Design review of a minibinder against antibiotic biosynthesis monooxygenase

The target is antibiotic biosynthesis monooxygenase from an Acidimicrobiia bacterium.

Target sequence: MSDTNGNEVLSVVAWVRAEPGAEDTVRETLAGFVAPTLKEEGCVDYQLHGVNDDPGLFYFVEYWRSEEDLERHIASPHIRDGSDAVTHLILEHGEMRMTQIA

Starting binder sequence: SEVKERHKKQAKFLKKALKELKKHLKEKDYEGGLEVLRELAEVFGVAFAYGLKLVKSSEDAEEIIKDRIEFGEKLLKHLEQ

This is the structural model for those sequences.
């Protein structure tokens, strides 16, 4: 892994909870982020996970070359278009930006 | 329903935020507008967070604020259905 503040990999866990009845729509939109995101210059890895026994809860596990690359990702057309389409269907969301320490 | 009640609370917050955004835009107070967008991102997530940390000029800020007002009004219509 590269060094922090110079090239260290940024770790991200992000989650969303879909409204009841919107689980499939939200899942499909979020899944559509994966392939284009993996092609982004600063993307080290990008995974979408379902939560066992909780069909409306989704977690992203992400690794970015830098925080700036994450911000470019968030600003990308494929993320903006998808998030704009489903924002009204999201009950809960959150993220943690993390640096590996062991 | 719980969904309708949640949407009502979200719509009330969004209406207030859009009014503030429009005022900041009219007054050319782009830092005030960007701060409202950060508050919206806390509530609605990445749809209001995109590009905020990449803003380098008042022109960038003005464009993002205008764009997100337009989106916010569409979102409001969804929440009020």

Every structure and binding effect described here is predicted by computation, not measured.

1. Y50E+G51Y has a strongly negative predicted effect. In the starting binder, loop residue Y50 lies against target I74, A75 and R80, while G51 just grazes A75. The mutant cannot be placed reliably on the target. Losing the aromatic ring or crowding the glycine site could each be responsible, and the starting design remains the running best.

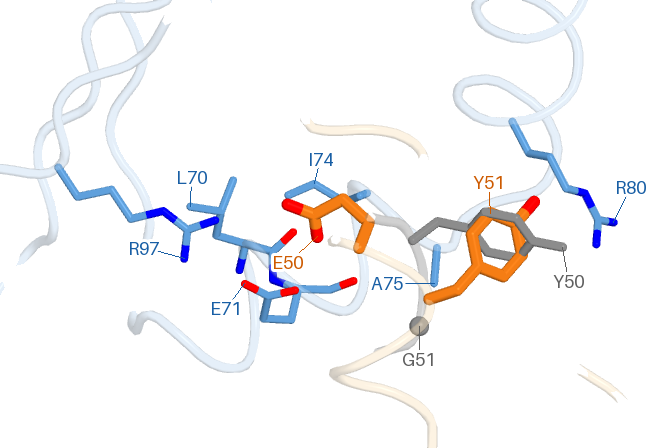
Y50E+G51Y laid onto the earlier design's pose near target I74, A75 and R80, with old side chains gray, new ones orange and target residues blue. Only one of the repeated predictions is pictured each time, with dashes for its possible hydrogen bonds; the text follows the consensus of the predictions, so the two can differ.

2. G45R+H78S is expected to give a weaker binder. Beforehand, the binder's loop residue G45 brushes target H93, and H78 in helix 3 rests on target H88. The mutant's placement is uncertain, so its new contacts are unknown, and this pair alone cannot show which mutation is responsible.

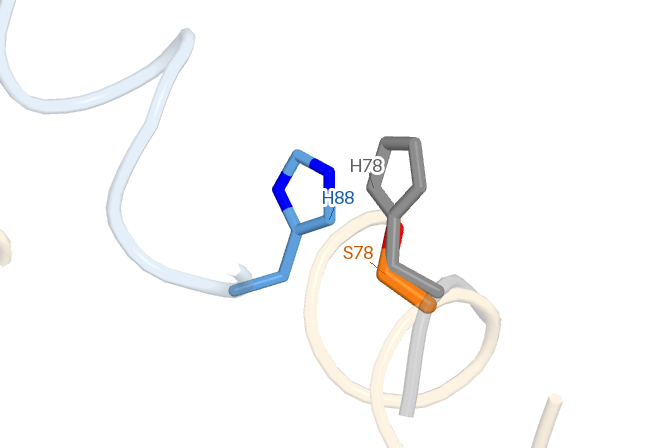
H78S beside target H88.

3. F71H+H78K leaves predicted binding about the same and is not kept. Both helix 3 positions hold on to their partners, H71 meeting target D84 and K78 meeting target H88, and binder L79 now also reaches H88. The mutations could each be neutral, or their effects could cancel.

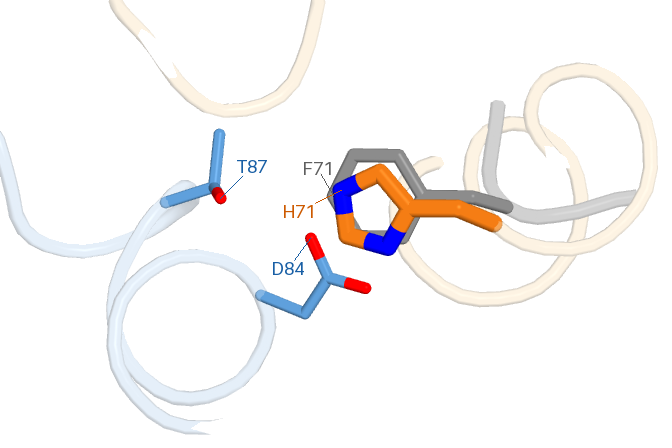
F71H beside target D84 and T87.

4. For K53Y, the predicted effect is neutral, and the running best stands. Binder K53, in the loop, forms salt bridges with target E67 and E71 but also sits near the positive charge of target R97. Tyrosine only rests against E71, so relief from repulsion may offset the lost attraction. Elsewhere, binder Y50 gains a hydrogen bond to target R80, while binder E42 loses its backbone hydrogen bond to target H93 and binder L54 leaves target E71.

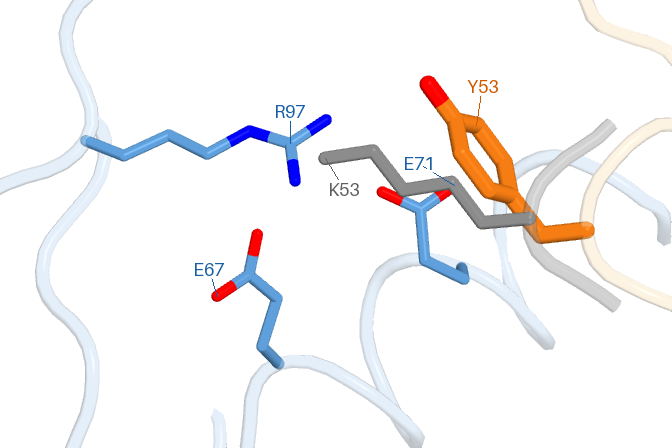
K53Y among target E67, E71 and R97.

5. G45R on its own has a negative predicted effect. The glycine makes only glancing contact with target H93, and with arginine there the model finds no dependable binding arrangement. The loop may need glycine's small size or backbone flexibility. This mutation could account for the setback in mutant 2 without any contribution from H78S.

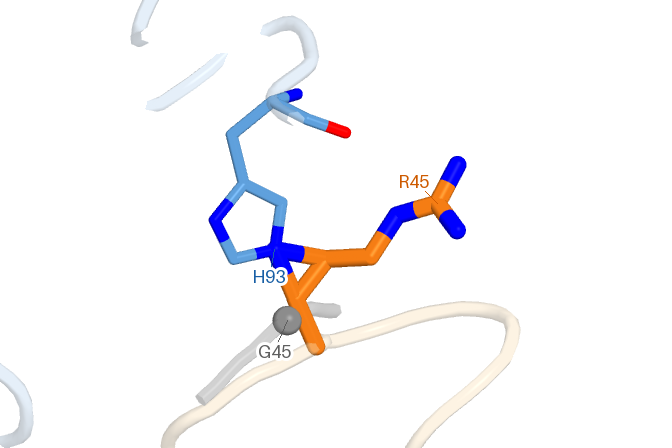
G45R beside target H93.

6. With H7Y, the design is expected to be a much weaker binder. H7, in binder helix 1, hydrogen bonds to target E19 and the backbone of target H88, whereas the mutant has no trustworthy placement. Tyrosine is longer and lacks histidine's ring nitrogens, so it probably cannot reproduce that geometry. H7 stays.

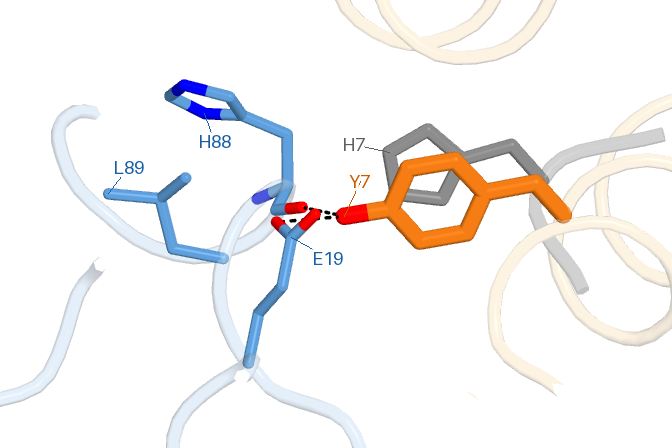
H7Y near target E19, H88 and L89.

7. H78K alone has a positive predicted effect, and this mutant becomes the running best. Lysine lies against target H88 as histidine did, and binder L79 joins it there. A flexible side chain may let the end of helix 3 settle more closely around H88. The result also suggests that F71H cancels this benefit in mutant 3.

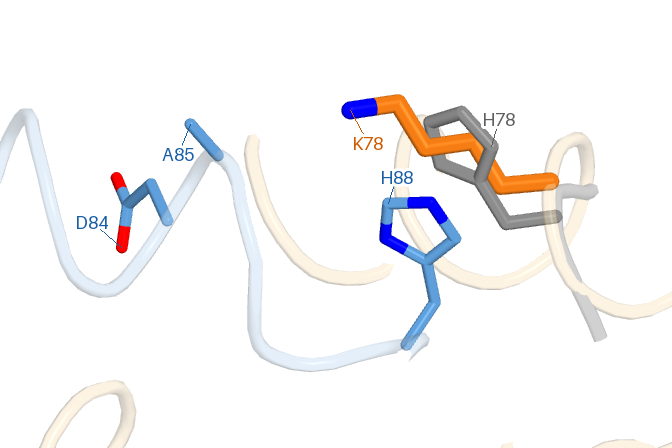
H78K near target D84, A85 and H88.

8. L34F makes no appreciable difference to predicted binding and is dropped. Neither leucine nor phenylalanine at this helix 2 position keeps in contact with the target. The salt bridge from binder K53 to target E71 disappears at no evident cost.

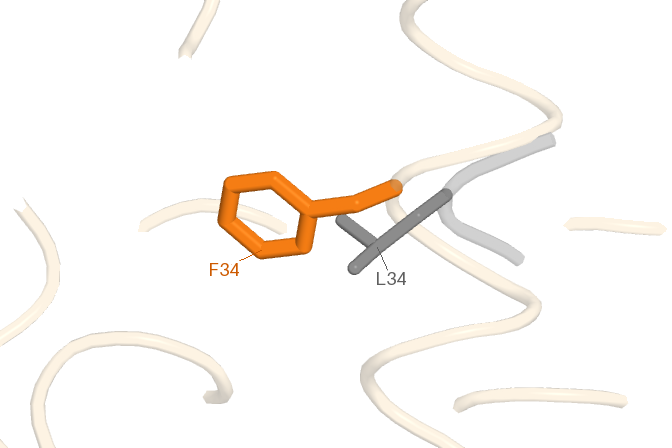
L34F, with no target residue close enough to be drawn.

9. Q10R+D60E is expected to yield a stronger binder, and both mutations are carried forward. In binder helix 1, Q10 hardly reaches target I90, but the longer arginine hydrogen bonds to its backbone, while binder R6 gives up its own bond to that backbone. Position 60, in helix 3, has no lasting target contact before or after. Q10R is therefore the likelier contributor, although the pair does not isolate it.

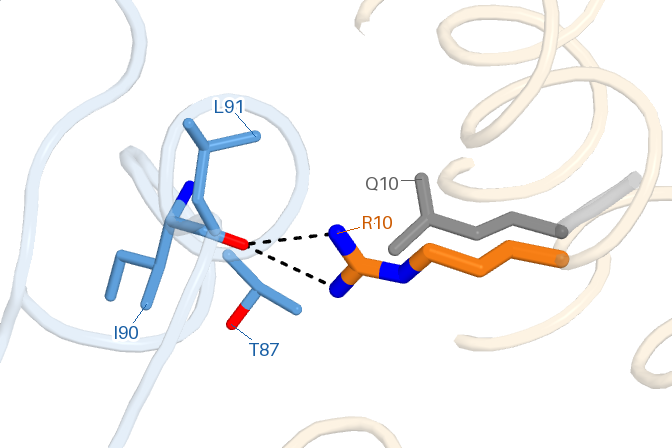
Q10R near target T87, I90 and L91.

10. With V46W, predicted binding is essentially unchanged, so valine stays. This binder loop residue rests on target I74, whereas tryptophan reaches target V16 and F60 instead. The site appears to have room for a large ring, but exchanging one hydrophobic contact for others brings no net gain.

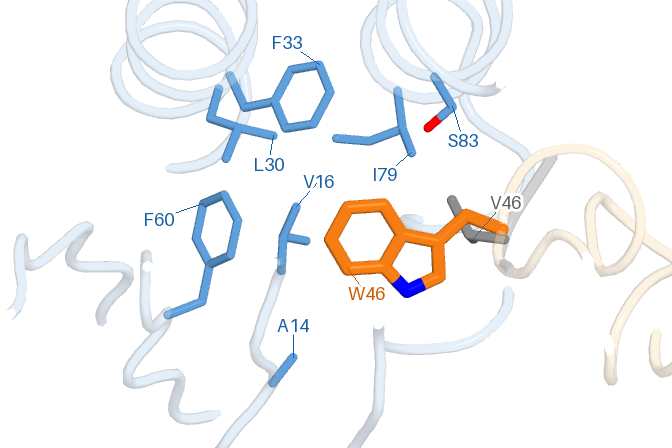
V46W among target residues including V16, F33, F60 and I79.

11. For G51K, the predicted effect is positive, and the lysine joins the running best. Like the glycine, it only skims target A75, so its own contacts do not explain the gain. Farther away, binder F71 now lies against target T87, which may reflect a small shift in how the binder sits.

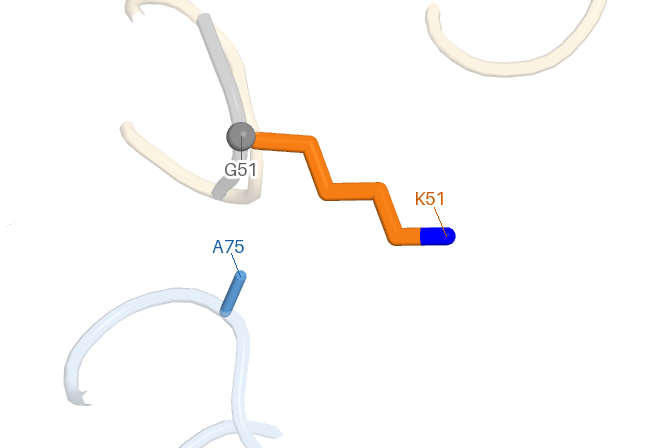
G51K beside target A75.

12. F71H, now on its own, is expected to make a much weaker binder and is rejected. Binder F71 spans target D84 and T87, but histidine retains only D84, and binder K53 also loses its salt bridge to target E67. A smaller, more polar ring probably covers this stretch of target helix less well, consistent with the cost inferred from mutants 3 and 7.

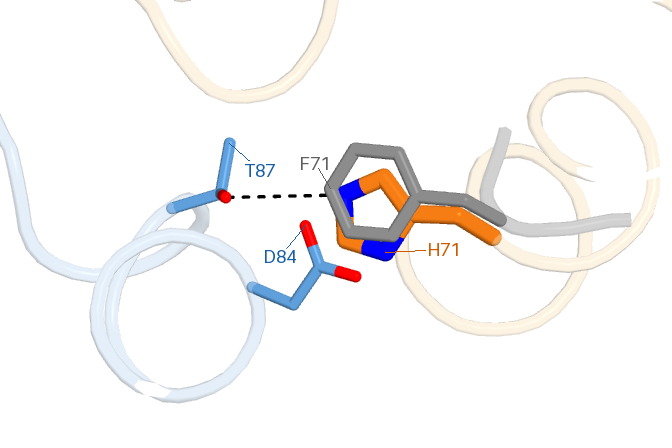
F71H beside target D84 and T87.

13. S57T has a neutral predicted effect and is not adopted. This binder loop position makes no persistent target contact as either serine or threonine, so the added methyl group seems to have nothing to engage.

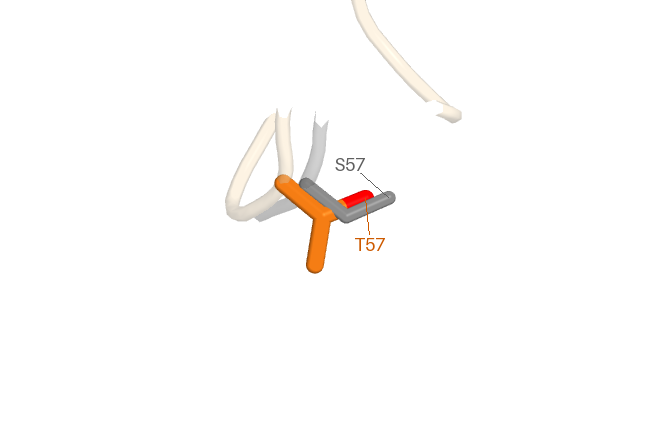
S57T, with no target residue close enough to be drawn.

14. With R6I, the mutant is expected to be a stronger binder and becomes the running best. Both side chains reach from binder helix 1 to target L91, and a compact hydrophobic residue plausibly suits that leucine better than a charged one. Binder K53 loses its salt bridge to target E67 here too, so that loss alone is unlikely to explain mutant 12.

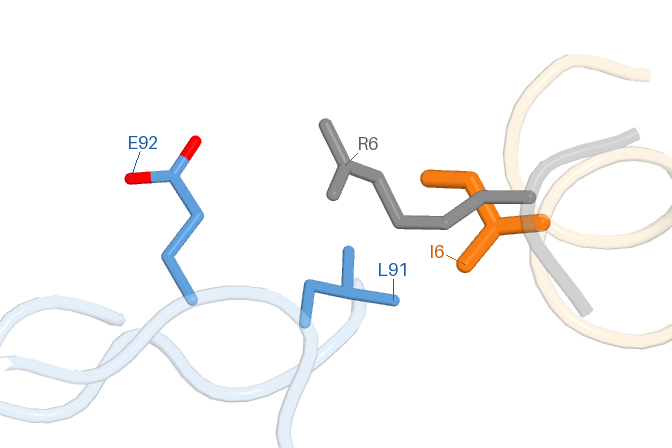
R6I near target L91 and E92.

15. R10A has a large negative predicted effect, and arginine is retained. In the running best, binder R10 hydrogen bonds to the backbone of target I90 and L91. An alanine side chain cannot do so, and the mutant's position on the target becomes uncertain. This supports R10 as an anchor for helix 1.

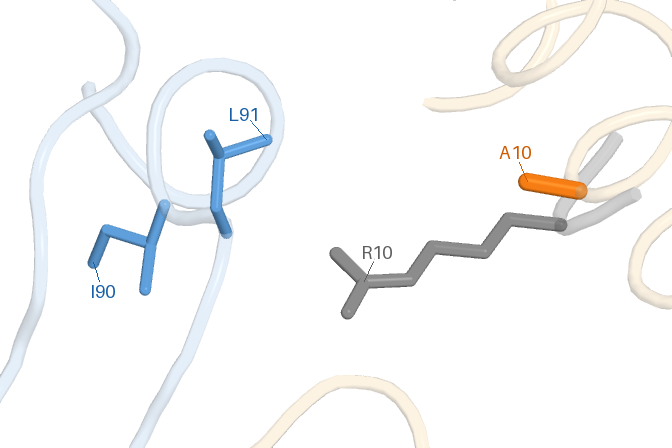
R10A laid onto the earlier design's pose, beside target I90 and L91.

16. E2K+S57T leaves expected binding much as it is, and neither mutation is kept. Binder positions 2, in helix 1, and 57, in the loop, lack stable target contacts before and after, which probably explains why even a charge reversal matters so little.

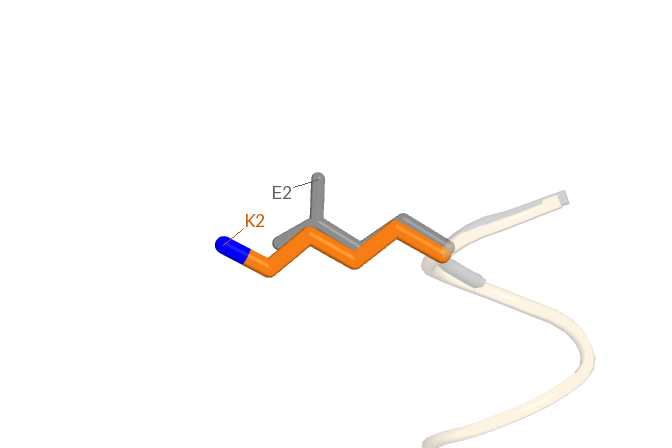
E2K, with no target residue close enough to be drawn.

The best design overall is mutant 14, which carries R6I+Q10R+G51K+D60E+H78K. It is expected to be a much stronger binder than the starting design, and its interface is predicted with confidence.

Final binder sequence: SEVKEIHKKRAKFLKKALKELKKHLKEKDYEGGLEVLRELAEVFGVAFAYKLKLVKSSEEAEEIIKDRIEFGEKLLKKLEQ

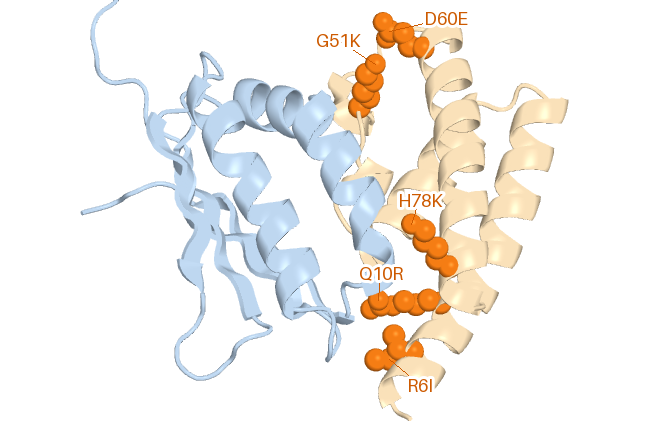
The whole final complex, with the target pale blue, the binder pale orange and the side chains that differ from the start shown as orange spheres.

The predictions favor a binder that holds the target's D84 to H93 stretch with both hydrogen bonds and nonpolar packing. In binder helix 1, that means histidine at 7 for target E19, arginine at 10 for the backbone of target I90 and L91, and hydrophobic V3 and I6 against target L91. In helix 2, binder E42 and V43 make backbone hydrogen bonds to target H93, and binder F44 covers target T87. In helix 3, the predictions favor phenylalanine at 71 across target D84 and T87, and lysine at 78 alongside binder L75 and L79 at target H88. Binder R68 adds a salt bridge to target D84, though no mutant tests it.

In the binder's loop, V46, Y50 and L54 cover the target surface from E71 to R80. The predictions prefer glycine to arginine at binder position 45 and lysine to glycine at 51, while tolerating tryptophan at 46 and tyrosine at 53. Mutations at 2, 34 and 57 offer no clear predicted gain. The changes the predictions argue against are H7Y, R10A, G45R, F71H and the combination Y50E+G51Y.